The target is a winged helix-turn-helix transcriptional regulator from uncultured Tateyamaria sp., or possibly one domain of it.

Target sequence: MARITMSLSAQALARLTCSLTGVRLPRKTVCSALTPSFAKVCPSRQFFARSAEKWTLLAIVALADGSERFCALRRRLDGVTQKMLTQTLRKLEADGLVHREPFDEMPLRVEYSLTDRGADLLPHIRALKVWAEVNYPEG

Starting nanobody, numbered sequentially: QVQLVESGGGLVQPGGRLRLSCAASGFDFSGYAMQWYRQSPGTERELVAAISFGSGKTDYGDSVKGRFTISRDNAKTTVYLEMNSLKPEDTATYYCSADDDAEKYWGRGTQVTVSS

Backbone model:
């Protein structure tokens, strides 16, 4: 029951939104936490699309304990290619979830870490991971 | 997307000078180490000069020390190679490179020919 509180709240809000047929909100206001967000421009829909990429959420989890160099991340993310990890980190950096910190050494050393926004996201990702570890393998 | 565009190459007589430029875009230039490499036909690319992002530390290949100077302008997102006292053995395609500790990004190169 407590494990699905967020899901119940979202379903309850969705039902409330649908039962208010004839009430039309401007397209941008439909992207609130209280209304369904199926419009292409909504940040939640864009985030869900990014999150469906295989390595996005896993890379965030891999940075939970602090900064890591690329080679260390690649080693921790079993099966990731250099190209896939590069693209994932670049997108996460562009989204403001990961920070790339170069150290002024020769040769260059670069470390990746979660930004404040990425760290804010981490508990939500961990909740999904915990749910999956309990529920998914037994299906 | 990362883009590195070299310019300033050309034909010059021995003892001459050239200044190469590399215009960068598509990344946070001020946080990247930058390098110049060169390659003659039938040889491997060799490091010519490197510059760090912060303090501007530099390093040079032995064959160019004292003759070449690497510099960068973070406001213009550009790295330079000042080439003095050019020799025929400096003839090569010169490549700009950006290093992010995961892979190197390369420009298309600019040709430098030192010939009488």
């Amino acid at each position: 029951m407590a494990r699905i509180t967020m899901s119940l709240s979202a379903q309850a809000l969705a039902r409330l939104t649908c039962s208010l047929t004839g009430v039309r909100l401007p397209r941008k206001t439909v992207c609130s936490a209280l209304t369904p967000s199926f419009a292409k421009v909504c940040p939640s829909r864009q985030f869900f699309a990014r999150s469906a990429e295989k390595w996005t959420l896993l890379a965030i989890v891999a940075l939970a304990d602090g900064s890591e160099r690329f080679c260390a991340l690649r080693r921790r993310l079993d099966g990731v290619t250099q190209k896939m990890l590069t693209q994932t980190l670049r997108k996460l950096e562009a989204d403001g979830l990961v920070h790339r910190e170069p150290f002024d050494e020769m040769p260059l050393r670069v470390e990746y870490s979660l930004t404040d926004r990425g760290a804010d996201l981490l508990p939500h990702i961990r909740a999904l991971k915990v749910w999956a570890e309990v529920n998914y393998p037994e299906g | 997307q990362v883009q590195l565009v070299e310019s300033g190459g050309g034909l010059v007589q021995p003892g001459g000078r050239l200044r190469l430029s590399c215009a960068a875009s598509g990344f946070d230039f001020s946080g990247y180490a930058m390098q110049w490499y060169r390659q003659s036909p039938g040889t491997e690319r060799e490091l010519v000069a490197a510059i760090s992002f912060g303090s501007g530390k530099t390093d040079y290949g032995d064959s160019v020390k004292g003759r070449f100077t690497i510099s960068r302008d973070n406001a213009k997102t550009t790295v330079y190679l000042e080439m003095n006292s050019l020799k025929p053995e400096d003839t090569a395609t010169y490549y700009c490179s950006a290093d992010d500790d995961a892979e190197k990004y390369w420009g298309r190169g600019t040709q430098v020919t030192v010939s009488s």

All structures and binding outcomes here are predictions, with no measured affinities behind them.

Step 1. What does D100->E do in the binder's CDR3?

Result: The variant is predicted to bind far worse. D100 only grazes the target's R100, L108, V110 and Y112, and with glutamate no reliable pose emerges. The charge is unchanged, so the longer side chain may fit poorly, though such faint contacts hardly explain the size of the loss.

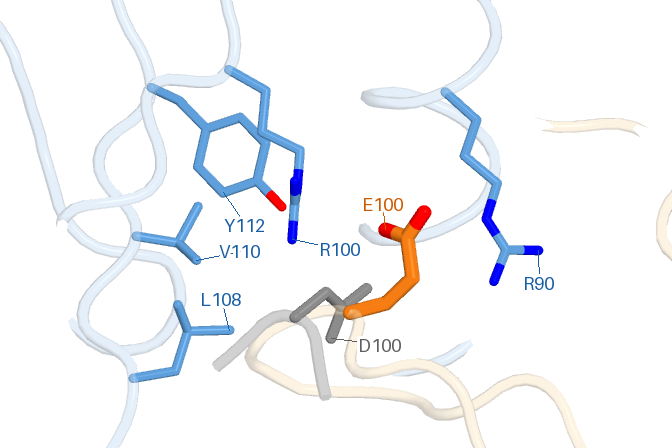
D100->E beside target R100, L108, V110 and Y112, with the old side chain gray, the new one orange and target residues blue. Each close-up shows one of several predicted models, with close polar atoms joined by dashes; the text follows the consensus of the predictions, so the two can differ.

Step 2. How does the neighbouring substitution D101->G fare?

Result: A much weaker binder is expected, and its placement is uncertain. D101 forms a salt bridge with target R69, hydrogen bonds to the backbone of V110 and packs against R109 and V110. Glycine has no side chain to do this, which suggests that the aspartate anchors CDR3.

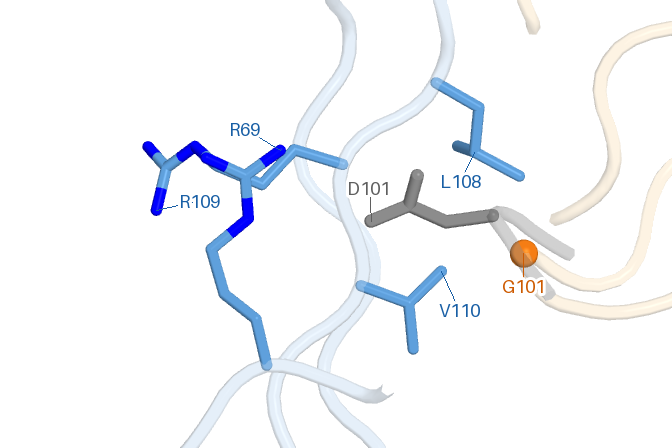
D101->G with target R69, L108, R109 and V110.

Step 3. What about Y32->K in CDR1 together with D101->I?

Result: The pair is far inferior by the score, with no dependable pose. Y32 rests against target R100, where lysine could be repelled. Isoleucine offers bulk but cannot reproduce D101's salt bridge or side-chain hydrogen bond. Either substitution could be responsible.

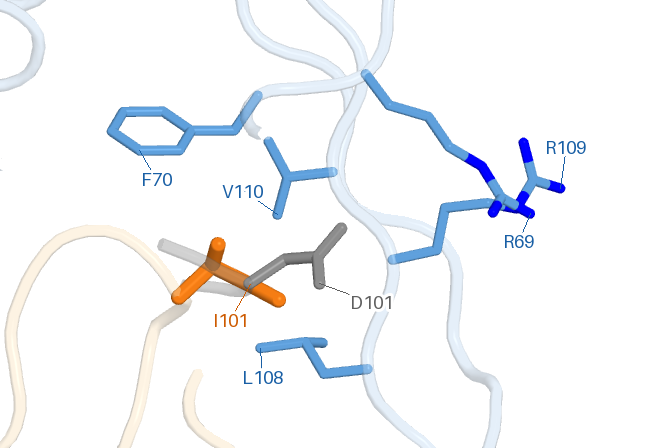
D101->I with target R69, F70, R109 and V110.

Step 4. What comes of G31->Q in CDR1 and E103->Q in CDR3?

Result: This design is predicted to bind better and becomes the current lead. G31's backbone hydrogen bond to target R100 gives way to glutamine packing on target P102. Binder position 103 goes from hydrogen bonding with target Q82 to packing against it, and binder A102 loses its backbone bond to Q82. Added surface contact may outweigh the lost bonds, but neither substitution can be credited alone.

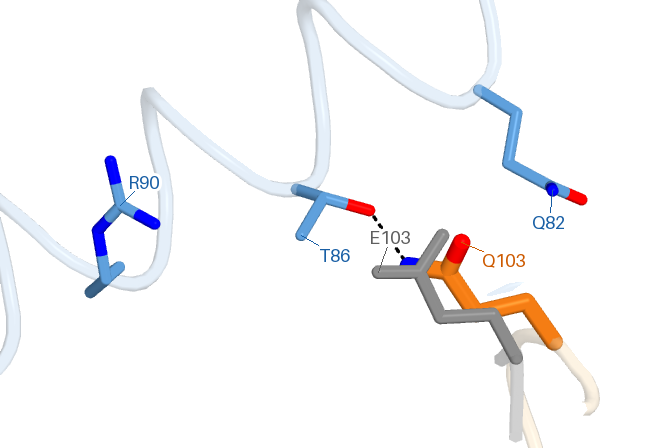
E103->Q with target Q82, T86 and R90.

Step 5. How does F53->I in CDR2 compare?

Result: The variant is expected to be a stronger binder, so it takes over as the current lead. Isoleucine keeps phenylalanine's packing on target P102, D104 and L108 and its backbone bond to D104, but no longer reaches F103. Binder D100 gains a salt bridge to target R100 and binder A102 regains its bond to Q82, while the binder's Q31 and Q103 lose their packing. The smaller side chain may let the loops settle differently.

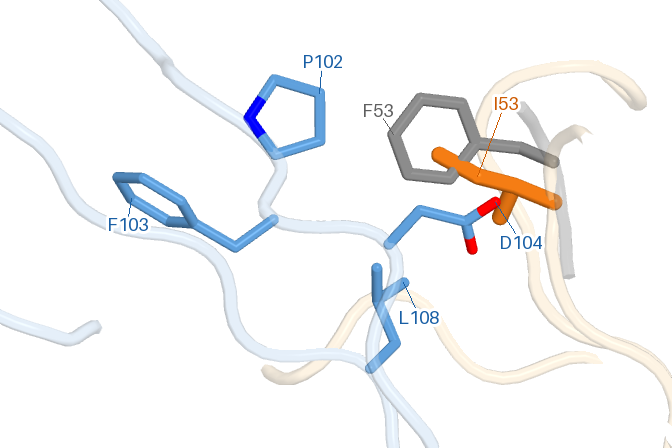
F53->I with target P102, F103, D104 and L108.

Step 6. What follows from I53->R, D101->M and Q103->S?

Result: Predicted binding is far worse than the current lead's, and the pose is unresolved. Arginine puts a charge where I53 meets target P102 and L108, and methionine cannot pair with R69 as D101 does. Binder Q103 only brushes the target, so serine seems the least likely cause.

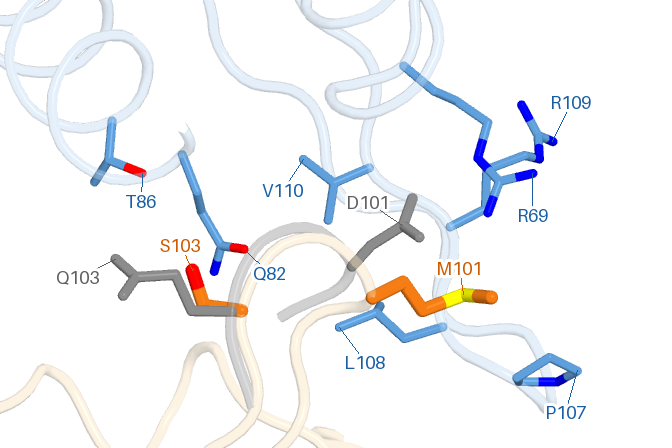
D101->M and Q103->S laid onto the earlier pose, near target R69, Q82, T86 and V110.

Step 7. What if I51->L and S52->I in CDR2 accompany D101->G?

Result: The score puts this variant far behind, and it has no convincing pose. I51 has little contact with target M106, but S52 hydrogen bonds to D104, which an isoleucine side chain cannot do. D101->G is very costly by itself, so little can be learned about its companions.

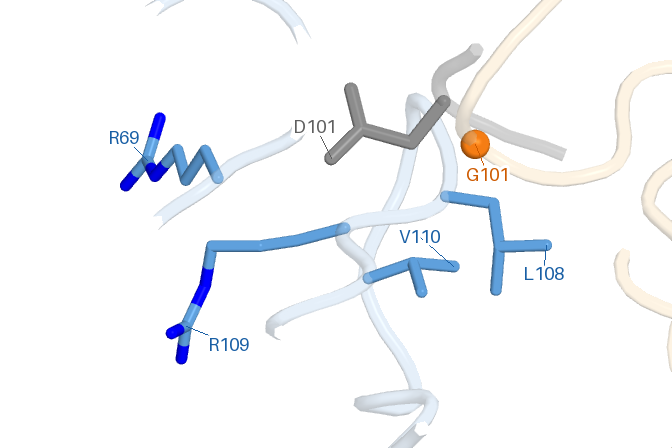
D101->G beside target R69, L108, R109 and V110.

Step 8. And I53->F with G54->S and D101->G?

Result: This combination is expected to bind much more weakly, with no settled placement. Phenylalanine reverses step 5, and serine may restrict the CDR2 turn, where G54's backbone bonds to target D104. Losing D101's salt bridge could account for the drop without either.

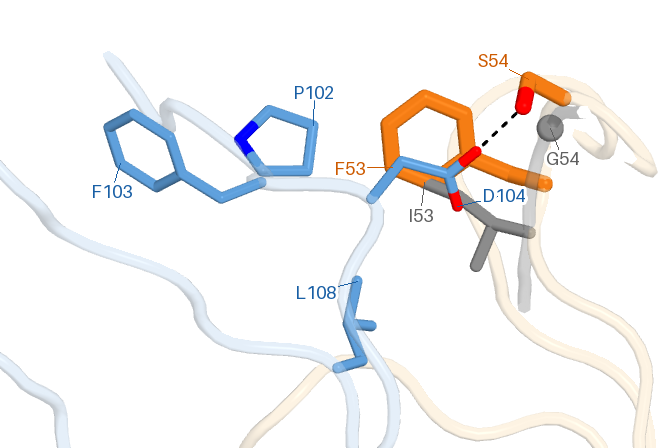
I53->F and G54->S with target P102, F103, D104 and L108.

Step 9. What happens with I53->K and G54->N?

Result: The design is greatly inferior by the score and cannot be placed reliably. Both original residues bond to target D104 through their backbones, and I53 also packs on P102 and L108. Lysine may suit those nonpolar neighbours poorly, or asparagine may distort the turn. Keeping binder D101 is evidently not enough.

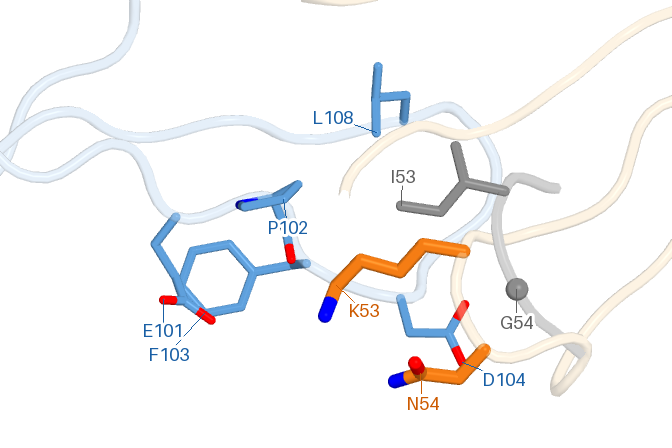
I53->K and G54->N with target P102, D104 and L108.

Step 10. How do S52->A and D101->R perform?

Result: They are predicted to bind far worse. A52 packs on target D104 without serine's hydrogen bond, and binder K57 loses its bond to the D104 backbone. R101 still packs on target L108 and V110, but the R69 salt bridge and V110 hydrogen bond are gone. New contacts from binder Q31 and I53 do not compensate, plausibly because a positive charge now sits near target R69 and R109.

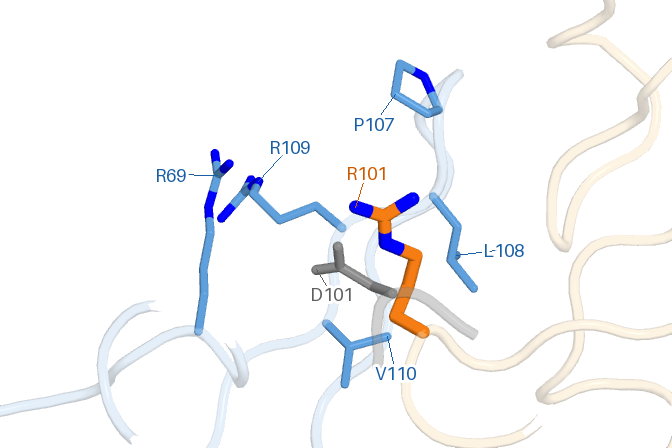
D101->R with target R69, L108, R109 and V110.

Step 11. What is the effect of Y32->T and A33->Q in CDR1, plus D59->F in CDR2?

Result: Expect a much weaker binder. A33 packs on target L108, and glutamine adds M106 packing and a hydrogen bond to the E105 backbone. Position 32 loses its faint contact with target R90, while position 59 stays marginal to M106. Meanwhile binder Q31 and D100 lose their bonds to target R100, and I53 leaves L108. The larger residue at 33 may displace its neighbours, though it is not tested alone.

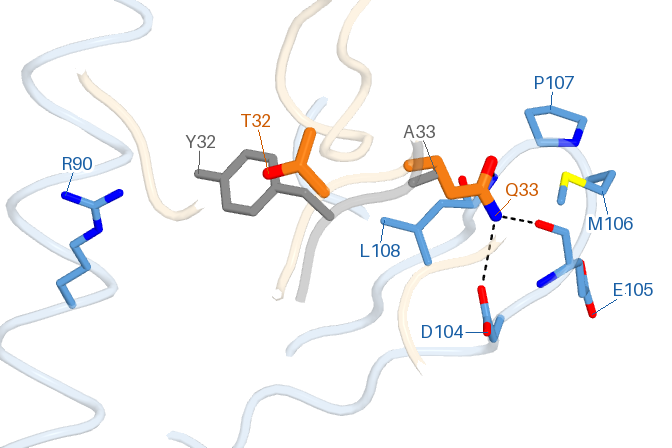
A33->Q and Y32->T with target R90, E105, M106 and L108.

Step 12. Where do Q31->V, S52->L and Q103->E leave the design?

Result: It is far inferior to the current lead by the score. V31 packs on target R100 and bonds to it through the backbone, replacing glutamine's hydrogen bond. Binder E103 now packs on Q82. L52 trades serine's bond to target D104 for packing along D104, E105, M106 and L108, and binder D59 gains contact with M106. However, binder I53 and G54 lose their hold on D104, which may outweigh the added packing.

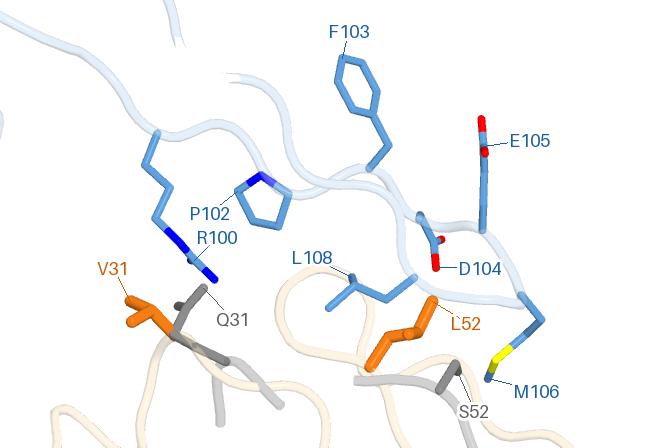
S52->L and Q31->V with target R100, D104, E105, M106 and L108.

Step 13. What do S52->K, D101->M and Q103->S do together?

Result: The variant is predicted to bind much worse, and no trustworthy pose is found. Lysine could in principle pair with target D104, but is much longer than the serine that bonds there. Methionine again removes the charge facing R69, probably a greater loss than the light contacts of binder Q103.

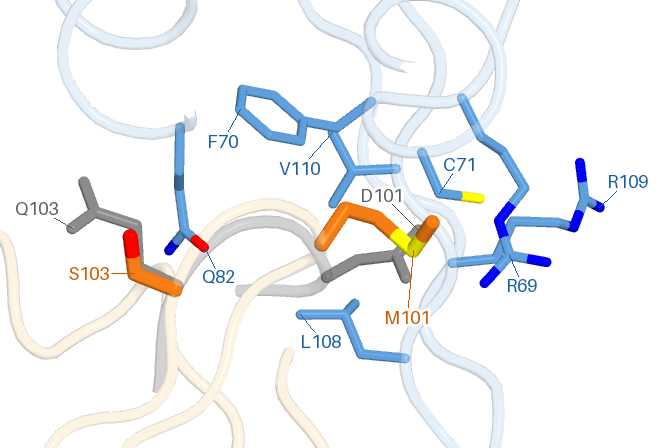
D101->M and Q103->S laid onto the earlier pose, near target R69, Q82, R109 and V110.

Step 14. What about S52->K with A102->V and Y105->F in CDR3?

Result: A far weaker binder is expected, with an uncertain pose. Binder A102 packs on target F70 and bonds to Q82 through its backbone, and branched valine may crowd that spot. Y105 only skims target R90. Lysine replaces S52's short link to D104 here too, but the effects cannot be separated.

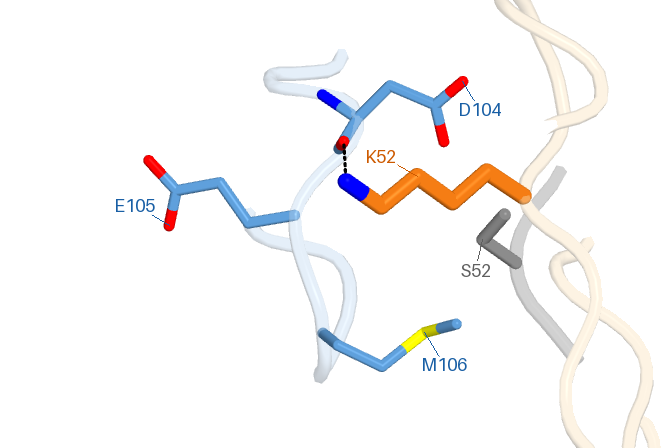
S52->K with target D104, E105 and M106.

Step 15. How does the design respond to G54->T, D100->Y and A102->G?

Result: By the score it is much inferior, and it lacks a reliable pose. Tyrosine cannot keep D100's salt bridge to target R100, glycine removes the methyl group that meets F70, and threonine may strain the turn that bonds to D104. Any of these could contribute.

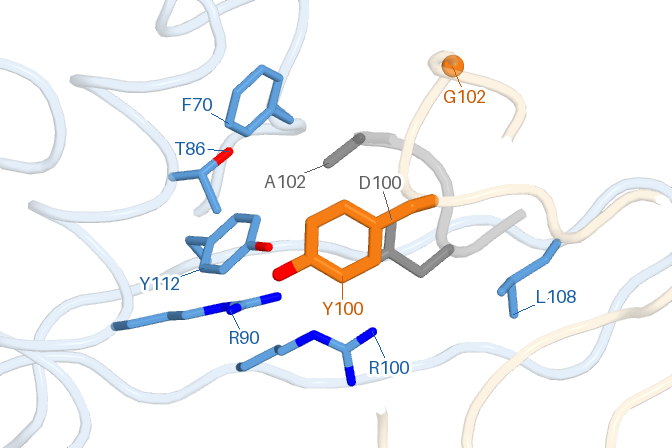
D100->Y and A102->G laid onto the earlier pose, near target F70, T86, R100 and Y112.

Step 16. What comes of Y32->F, S52->L and I53->P?

Result: The variant is predicted to bind better and becomes the current lead. L52 exchanges serine's hydrogen bond for packing on target D104, E105, M106 and L108. P53 keeps only isoleucine's L108 contact, and F32 has no steady contact where tyrosine grazed R90. Binder G54 and K57 lose their bonds to D104, but S55 gains one, D59 packs on M106, and Q31 now bonds to target R100 through its backbone.

S52->L also appears in step 12, with the opposite outcome, so its value seems to depend on its companions. Proline may shape CDR2 to accommodate the leucine, but no variant isolates this.

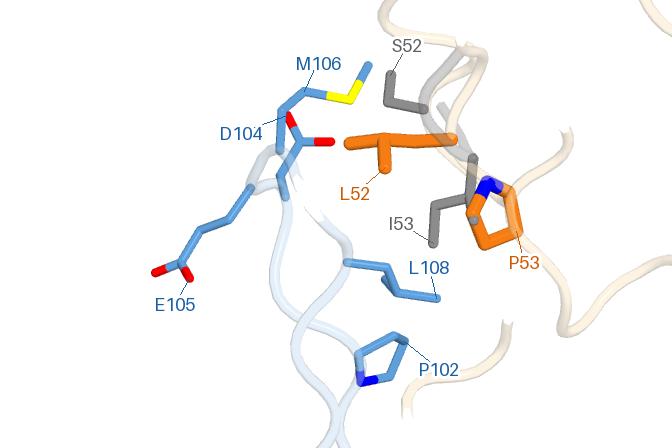
S52->L and I53->P with target P102, D104, E105, M106 and L108.

Step 17. What do S55->G and K57->L in CDR2 do alongside D101->L?

Result: The design is expected to be a far weaker binder than the current lead, with no dependable pose. Glycine removes S55's hydrogen bond to target D104, while K57 has little contact to lose. Leucine resembles aspartate in shape but cannot make its bonds to target R69 and V110, a likely contributor to the drop.

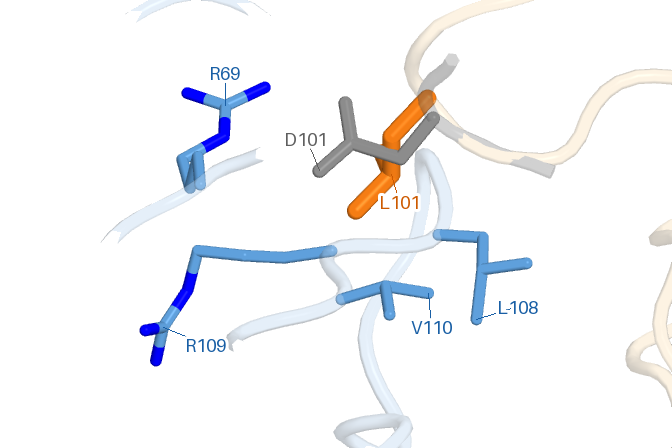
D101->L laid onto the earlier pose, near target R69, L108, R109 and V110.

The best design overall comes from step 16 and carries G31->Q, Y32->F, S52->L, F53->P and E103->Q. It is predicted to bind far better than the starting nanobody, with moderate confidence in the modelled interface.

Final sequence: QVQLVESGGGLVQPGGRLRLSCAASGFDFSQFAMQWYRQSPGTERELVAAILPGSGKTDYGDSVKGRFTISRDNAKTTVYLEMNSLKPEDTATYYCSADDDAQKYWGRGTQVTVSS

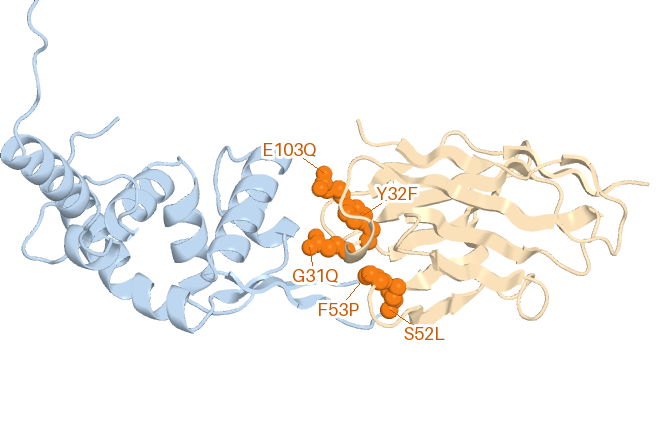
The final complex, with the target pale blue, the binder pale orange and side chains that differ from the start as orange spheres.

What does this target want from a binder? The predictions favor aspartate at binder position 101, pairing with target R69 and bonding to the V110 backbone. Every variant that replaces it fares far worse, although only glycine is tested alone. They also favor aspartate over glutamate at binder position 100, and the best design keeps a small A102 against target F70, with glutamines at 31 and 103 meeting target R100 and Q82.

On the target loop from D104 to L108, the predictions favor compact, mostly nonpolar side chains: binder A33 and P53 on L108, A50 on M106 and L52 along the loop, with S55 hydrogen bonding to D104 and D59 touching M106. Leucine at 52 is best kept with its step 16 companions. The predictions argue against long positive residues at binder positions 52, 53 and 101, replacing G54, and enlarging A33 or A102, though all these warnings come from combined substitutions.